Nanobody recognition of a DUF3263 domain-containing protein

The target, a DUF3263 domain-containing protein from Nocardioides, presents a mixed surface. Acidic side chains lie among aliphatic and aromatic ones on neighboring helices, with loops alongside. Covering such a site means taking water away from charged groups, so a binder must supply polar partners while also fitting the nonpolar surface between them.

Target sequence: MPPTHADSGLTDVELDMLEFERAWFKYAGAKETQVHDRFGISSVRYYQQLKALIDRPEAMAADPMLVRRLLRLRERQRLHRSTGSRSSARQDH

The binder is a nanobody (VHH), numbered sequentially along its chain rather than by an antibody scheme.

Starting sequence: QVQLVESGGGLVQAGGSLRLSCAASGFTIEYSNSYWYRQAPGKEREWVAAIRGFGSSTRYADSVKGRFTISRDNAKNTVYLQMNSLKPEDTAVYYCNVVKYRNLYTADDYWGQGTQVTVSA

Computed backbone of the complex, before any changes:
Amino acid sequence: MPPTHADSGLTDVELDMLEFERAWFKYAGAKETQVHDRFGISSVRYYQQLKALIDRPEAMAADPMLVRRLLRLRERQRLHRSTGSRSSARQDH
Amino acid sequence: QVQLVESGGGLVQAGGSLRLSCAASGFTIEYSNSYWYRQAPGKEREWVAAIRGFGSSTRYADSVKGRFTISRDNAKNTVYLQMNSLKPEDTAVYYCNVVKYRNLYTADDYWGQGTQVTVSA
Repeated sequence: MPPTHADSGLTDVELDMLEFERAWFKYAGAKETQVHDRFGISSVRYYQQLKALIDRPEAMAADPMLVRRLLRLRERQRLHRSTGSRSSARQDH
Repeated sequence: QVQLVESGGGLVQAGGSLRLSCAASGFTIEYSNSYWYRQAPGKEREWVAAIRGFGSSTRYADSVKGRFTISRDNAKNTVYLQMNSLKPEDTAVYYCNVVKYRNLYTADDYWGQGTQVTVSA
């Protein structure tokens, strides 16, 4: 295995997660299917790891525009869940 | 069965070029991380180049930067190493390595059998 990318402080898989978030929509298939094919895990576990990653200063340093966008999306998701979705979990549409 | 097969090695004069190929069968290289390594006689195997499984992000060892280019063709299920401005110091067996994640911390690690590159002065 090659060494960790020294100027970012992130592992290759962590950098791959950021790059995937930047560009996943350019590829065929639902995001959940792509996550499974790319990383071998469920989307729930993927988002748990992504949440931890984007809180790290190394991730902000690597791609500040992406990380700020992801932090805003996460905060919007929390607000929807805390204010509007208490009686029904995820409604399919 | 999973298999990686390298080709394109040979004898070339210093300053010349070669293109190595690594064809995968039994799995899809799309989204897998792919690497080239080399091992000169009497030396440890050393990393040469990497291409990340998503996107086209590439990395190179300092000794080959600017001269070698790694690329991937998902339709042909093949990884390439274009080697330009070859030097006698590049003489080695070149190995393809493909890493496919099972999860964020566990991966399957596949290796080819290698292809000889010999650069004459």

All structures and outcomes here are predictions from a structural model, plausible but untested by experiment. Each variant is made from the best design so far, called the reference, and is compared with it. Mutations are always in the binder. The first reference is the starting design, which the model cannot place on the target with confidence.

1. Carrying G53V+L104P, the binder is predicted to bind worse than the reference. Valine replaces a flexible glycine in CDR2, and proline removes a backbone NH from CDR3. Both substitutions restrict the shapes a loop can take, but neither design has a reliable placement, so contacts cannot explain the loss.

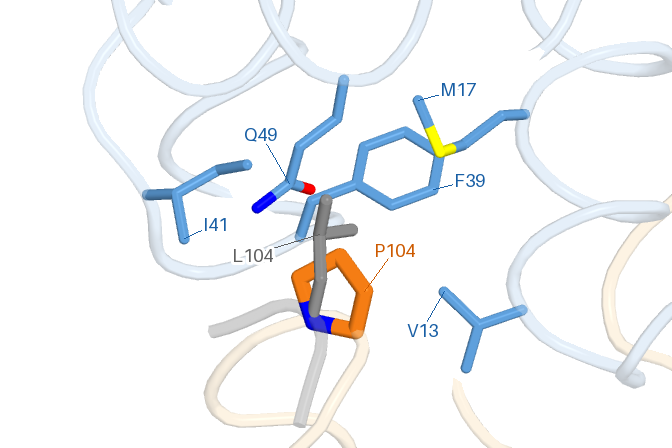
Binder mutation L104P near target V13, M17, F39, I41 and Q49, with the old side chain gray, the new one orange and target residues blue. Only one of the repeated predictions is pictured each time, with dashes for its possible hydrogen bonds; a bond that most other predictions lack is treated as absent in the text.

2. Y35F+L104T is a predicted loss for binding. The first mutation removes a hydroxyl from CDR1, and the second makes a hydrophobic CDR3 side chain smaller and more polar. The binding mode remains uncertain, and the two effects cannot be separated.

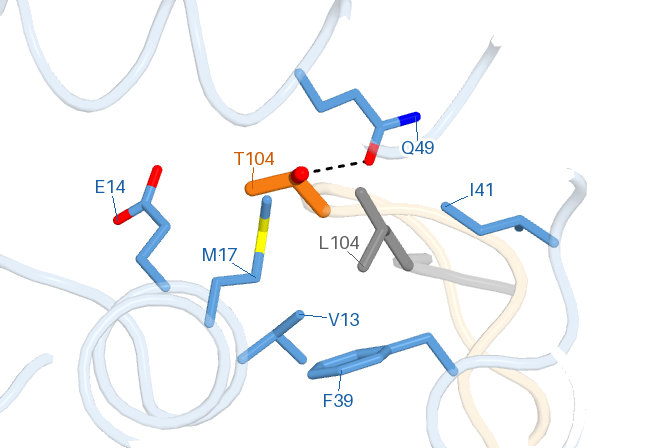
L104T with target V13, E14, M17, F39, I41 and Q49.

3. The R52I+G53Q variant is expected to bind the target less avidly than the reference. CDR2 gives up both a positive charge and a glycine. Losing a cation could be costly near an acidic surface, although there is no trustworthy geometry to confirm this.

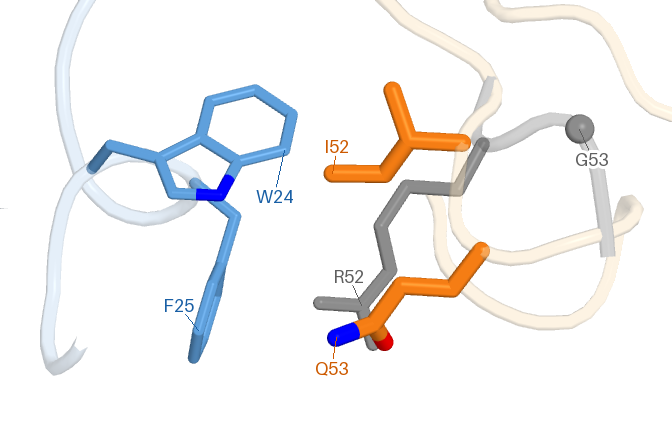
R52I+G53Q with target W24 and F25, the old binder laid onto the new pose.

4. The Y101E variant binds the target worse in the model. An aromatic ring in CDR3 becomes a carboxylate, which offers less packing surface and might be repelled by the target's acids. This is chemical inference only, as the complex is still poorly defined.

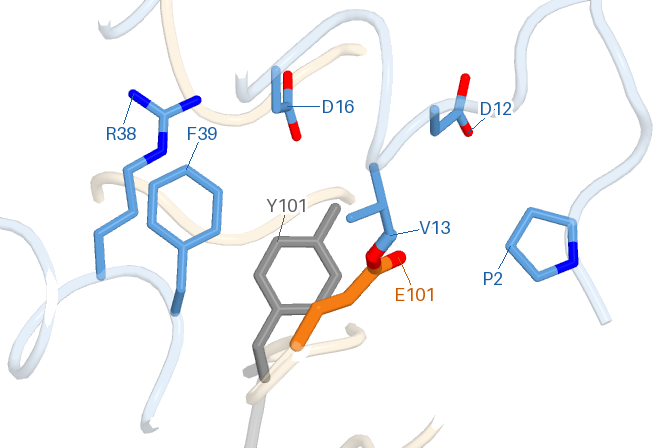
Y101E with target P2, D12, V13, D16, R38 and F39.

5. With R52K+Y101T, the binder likely ranks below the reference. Lysine keeps the charge in CDR2, while threonine removes the CDR3 ring without adding an acid. Both variants lacking Y101 fare worse, which hints that the tyrosine is useful, but the second mutation and the unresolved pose leave that open.

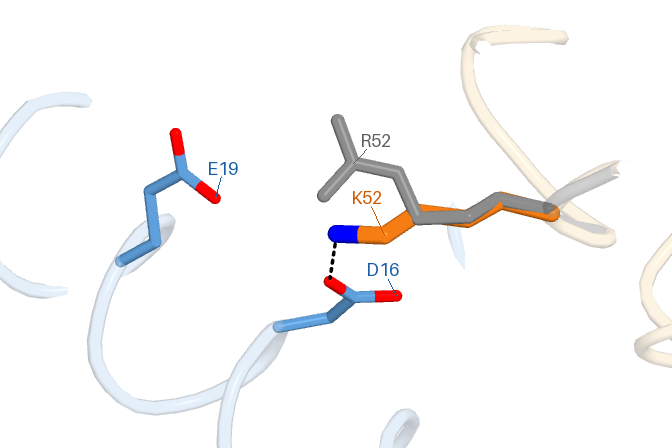
R52K with target D16 and E19, the old binder laid onto the new pose.

6. Carrying E30S, the binder is expected to bind much like the reference. Removing this negative charge from CDR1 does not settle the binder onto the target, so simply making it less acidic appears insufficient. The starting design remains the reference.

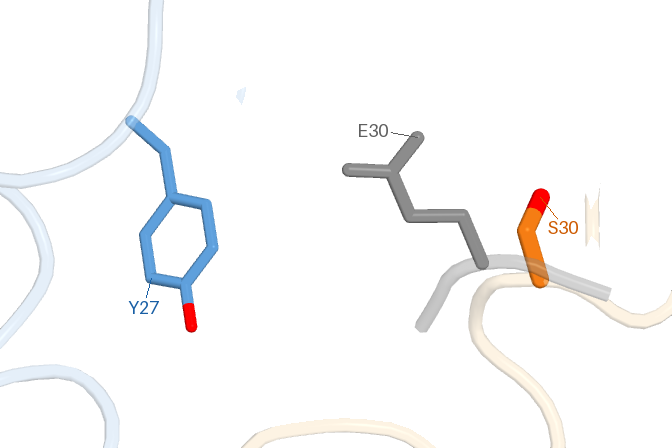
E30S with target Y27.

7. F54I+Y105Q is a large predicted gain for binding, and the complex now adopts a well-defined arrangement. In CDR2, I54 lies against the target's D16, E19, F20, R38 and F39, where a branched hydrocarbon can cover aromatic rings and the methylene groups of charged side chains. In CDR3, Q105 makes no lasting contact with the target. It is tempting to credit the residue that touches, but the mutations arrive together, and Q105 could act through the shape of its loop. Both are carried forward in the new reference.

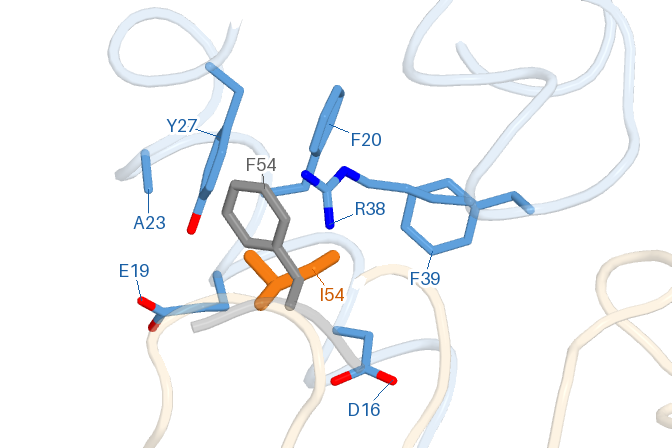
F54I with target D16, E19, F20, A23, Y27, R38 and F39.

8. The N103G variant is predicted to bind more avidly than the reference. The CDR3 asparagine only grazes the target's F39 and I41, whereas glycine forms a main-chain hydrogen bond with the backbone of F39. Removing the side chain probably lets the loop approach more closely or turn more easily. The binder's L104 gains packing against target V13 and E14, and its R52 against target D12. Its Y101 loses hydrogen bonds to target D16 and to the backbone of D12 and V13, yet the balance is favorable. G103 joins the reference.

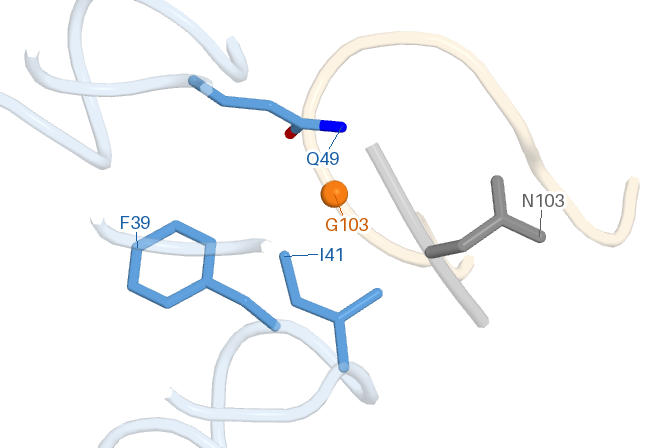
N103G with target F39, I41 and Q49.

9. The I54D variant is predicted to bind the target far worse. In the reference, I54 rests on target D16, E19, F20 and R38, but with aspartate the model no longer finds a dependable pose. A carboxylate here would sit beside the acids D16 and E19, and the resulting repulsion plausibly outweighs any attraction to R38.

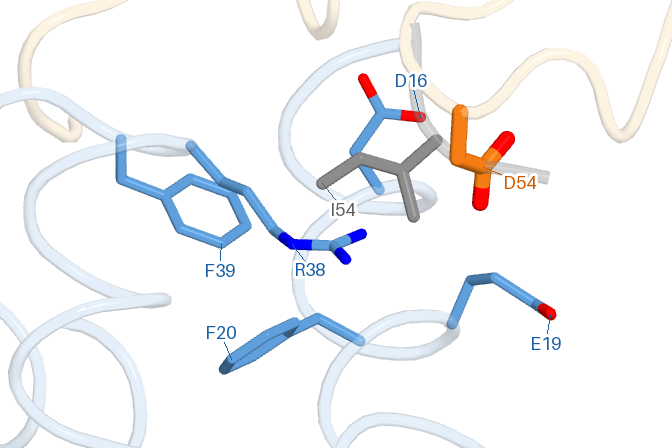
I54D with target D16, E19, F20, R38 and F39, the variant laid onto the earlier design's pose.

10. With I54T, the binder likely ranks alongside the reference. Threonine, branched like isoleucine but shorter and polar, keeps the packing on target D16, E19 and F20 and lets go of R38. Polarity alone therefore seems an unlikely cause of the trouble with aspartate. I54 is retained.

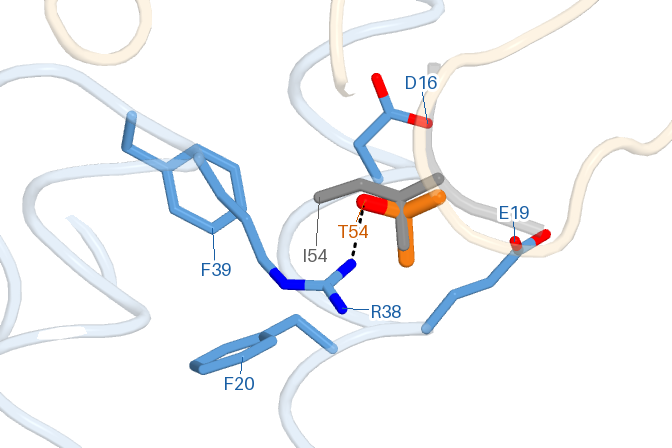
I54T with target D16, E19, F20, R38 and F39.

11. Carrying I54F, the binder is predicted to bind like the reference. The restored phenylalanine covers the same target residues as isoleucine and reaches A23 and Y27 as well, while binder R52 gains a salt bridge to target E19. These additions bring no clear benefit, and I54 stays. The result suggests that Y105Q contributed to the gain in variant 7, although G103 is now present and the comparison is indirect.

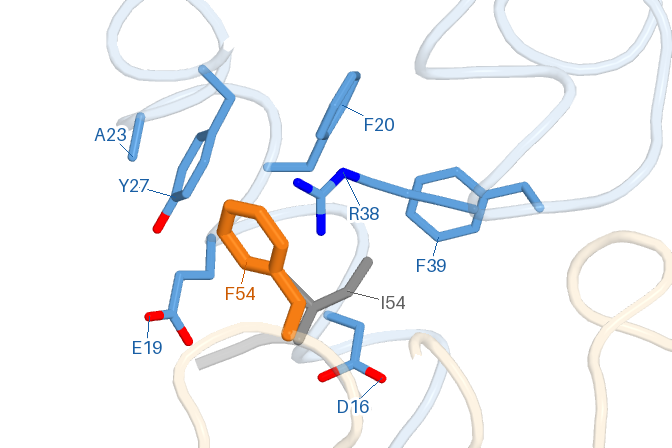
I54F with target D16, E19, F20, A23, Y27, R38 and F39.

12. I54S is binding-neutral in the model. Serine gives up the packing on target E19, F20 and R38, but still touches D16 and hydrogen-bonds to it, which may compensate. Position 54 thus accepts small, branched and aromatic side chains, and of those tried only the negatively charged one is penalized. The reference is unchanged.

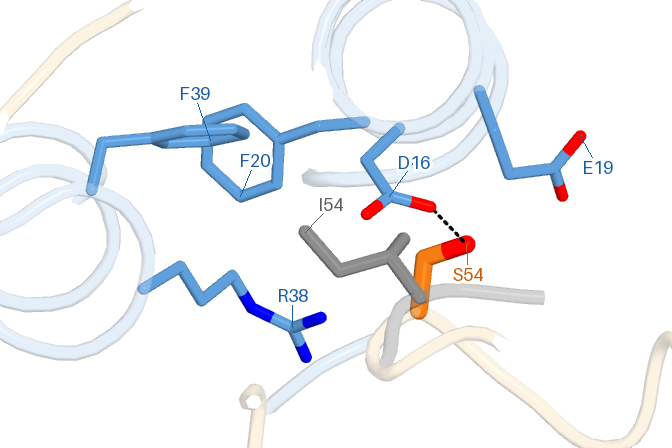
I54S with target D16, E19, F20, R38 and F39.

13. The N33S variant is expected to bind far more avidly than the reference. In CDR1, N33 hydrogen-bonds to target D16, whereas the shorter serine only brushes D12 and D16. The backbone of binder G53 and G55 now bonds to D16, and binder Y31 gains a hydrogen bond to target R38. Binder R52 loses its bond to the backbone of target L15, and I54 leaves target F20. A reasonable reading is that asparagine kept CDR2 from closing around the carboxylate, so that giving up a side-chain bond permits a better set from the main chain. S33 is carried forward.

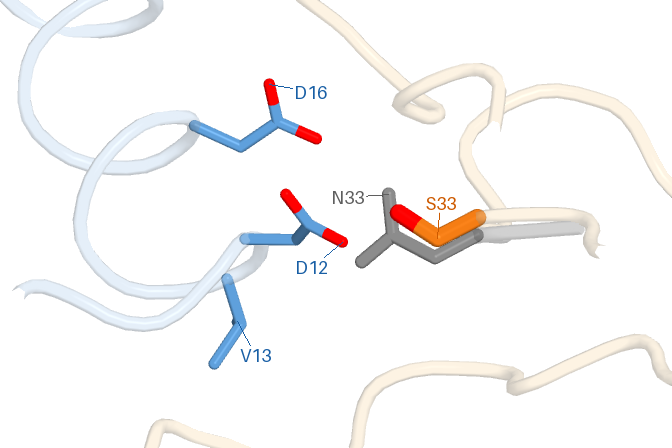
N33S with target D12, V13 and D16.

14. The R52D variant binds the target far worse in the model. In the reference, R52 of CDR2 lies along target D12, L15 and D16 and forms a salt bridge with D16. Reversing the charge removes that bridge and would put an acid among acids. The binder shifts to a different pose, with D52 against target R69, consistent with repulsion from the original site.

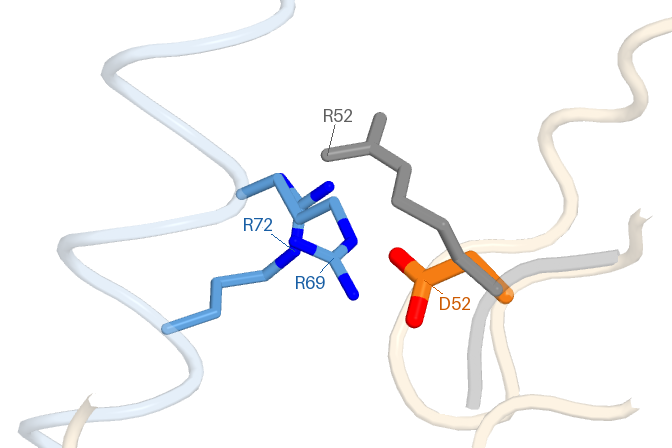
R52D with target R69 and R72, the old binder laid onto the new pose.

15. With I54F+R102P, the binder likely ranks far below the reference. Beforehand, I54 packs on target D16, E19, R38 and F39 and bonds to D16 through its backbone, while R102 in CDR3 only skims target F39, G40 and I41. Afterward, no convincing pose remains. Since phenylalanine was tolerated in variant 11, suspicion falls on proline, which could distort the backbone next to G103, but R102P is not tested alone.

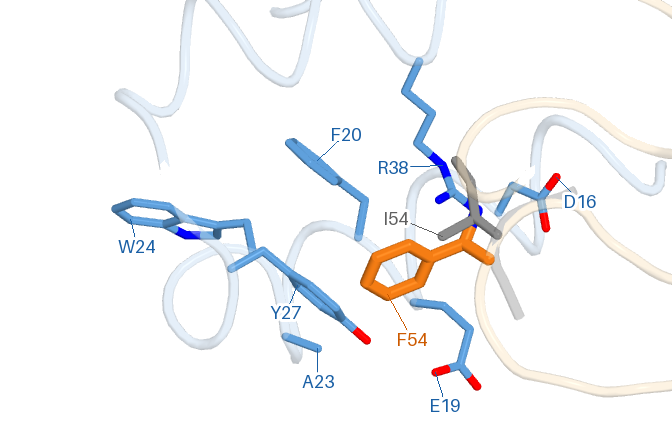
I54F with target D16, E19, F20, A23, W24, Y27 and R38.

16. Carrying Y35F, the binder is expected to bind worse than the reference. Y35 in CDR1 packs on target P2 and hydrogen-bonds to D12. Phenylalanine keeps a proline contact, now with P3, but has no hydroxyl to offer. Binder S33 picks up a bond to D12, apparently without making good the loss. This single mutation points to the value of the tyrosine hydroxyl.

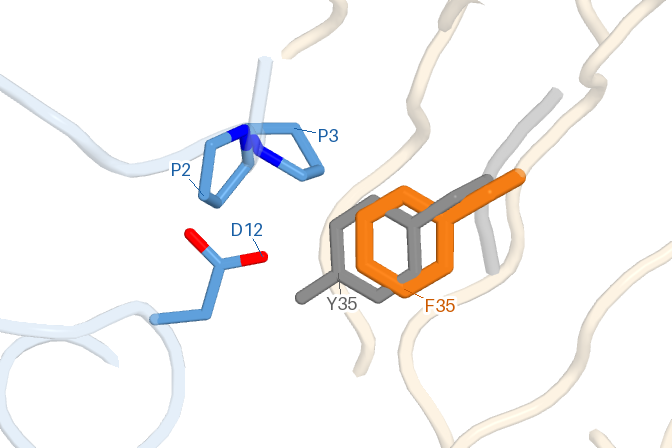
Y35F with target P2, P3 and D12.

17. Y35F+I54F is a predicted loss for binding. F35 stays on target P2 but again lacks the bond to D12. F54 keeps the backbone bond to target D16 and the packing on D16, R38 and F39, exchanging E19 for F20. Binder R52 gains a salt bridge to target E19, while the bonds from binder Y31 to target R38 and from binder G55 to target D16 disappear. The missing hydroxyl could account for the result, and the larger ring at 54 does not rescue it.

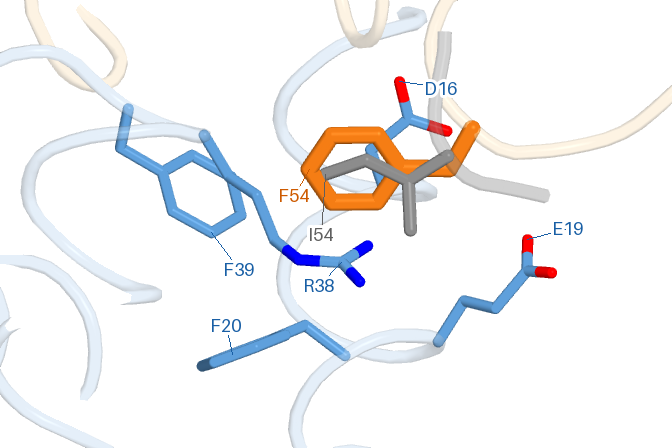
I54F with target D16, E19, F20, R38 and F39.

18. The Y31K+R59Y variant is predicted to bind far less avidly than the reference. In CDR1, Y31 packs on target D37 and R38 and hydrogen-bonds to R38. Lysine keeps the packing and pairs with D37, but brings its positive charge close to R38. In CDR2, R59 forms a salt bridge with target D12 and a hydrogen bond to the backbone of P3, and tyrosine trades both for packing on target H5. Binder G53 and I54 also lose their backbone bonds to target D16, and R52 its packing on D12. New contacts from binder S33, I54 and G55, to target D16, F20 and Y27 respectively, evidently fall short. Either mutation, or both, may be responsible.

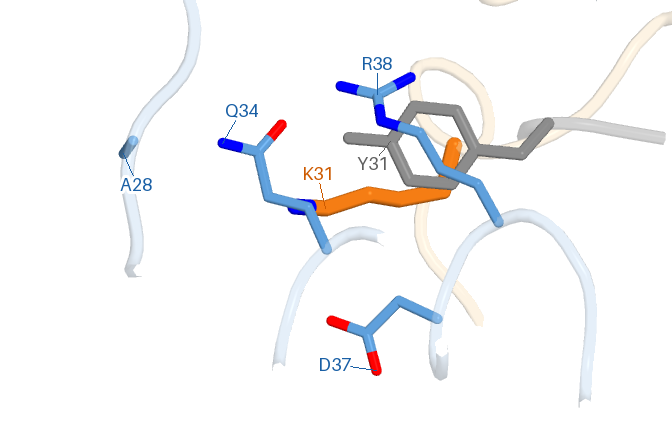
Y31K with target A28, Q34, D37 and R38.

The best design overall is variant 13, which carries N33S+F54I+N103G+Y105Q. It is predicted to bind far better than the starting design, and its interface is modelled with confidence.

Final sequence: QVQLVESGGGLVQAGGSLRLSCAASGFTIEYSSSYWYRQAPGKEREWVAAIRGIGSSTRYADSVKGRFTISRDNAKNTVYLQMNSLKPEDTAVYYCNVVKYRGLQTADDYWGQGTQVTVSA

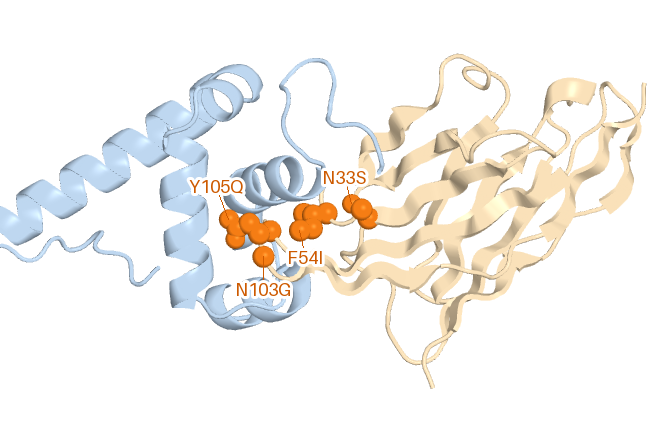
The whole final complex, with the target pale blue, the binder pale orange and the side chains that differ from the start as orange spheres.

The predictions favor a binder that satisfies the target's D12 and D16 with cations and hydrogen-bond donors. Target D16 receives a salt bridge from R52, a hydrogen bond from Y101 and main-chain bonds from G53, I54 and G55, an arrangement favored by a small serine at binder position 33. Target D12 pairs with R59 and the hydroxyl of Y35. Around this polar center, the binder's Y31 meets target D37 and R38, framework W47 covers target P3, and Y101 packs on target V13 and F39. Glycine at 103 lets CDR3 bond to the backbone of target F39, while the hydrophobic L104 lies against target V13, E14, M17, Q49 and L53 and bonds to Q49 through its backbone. Position 54 accepts a range of uncharged side chains, and glutamine at 105 is retained without a direct role in contact.

The predictions disfavor acids at binder positions 52, 54 and 101, and the removal of the Y35 hydroxyl. On the weaker evidence of paired mutations, they also discourage proline at 102 or 104 and replacing Y31 and R59 together. At this site, the model favors donors placed well around the target's carboxylates, even when making room for them means a smaller side chain.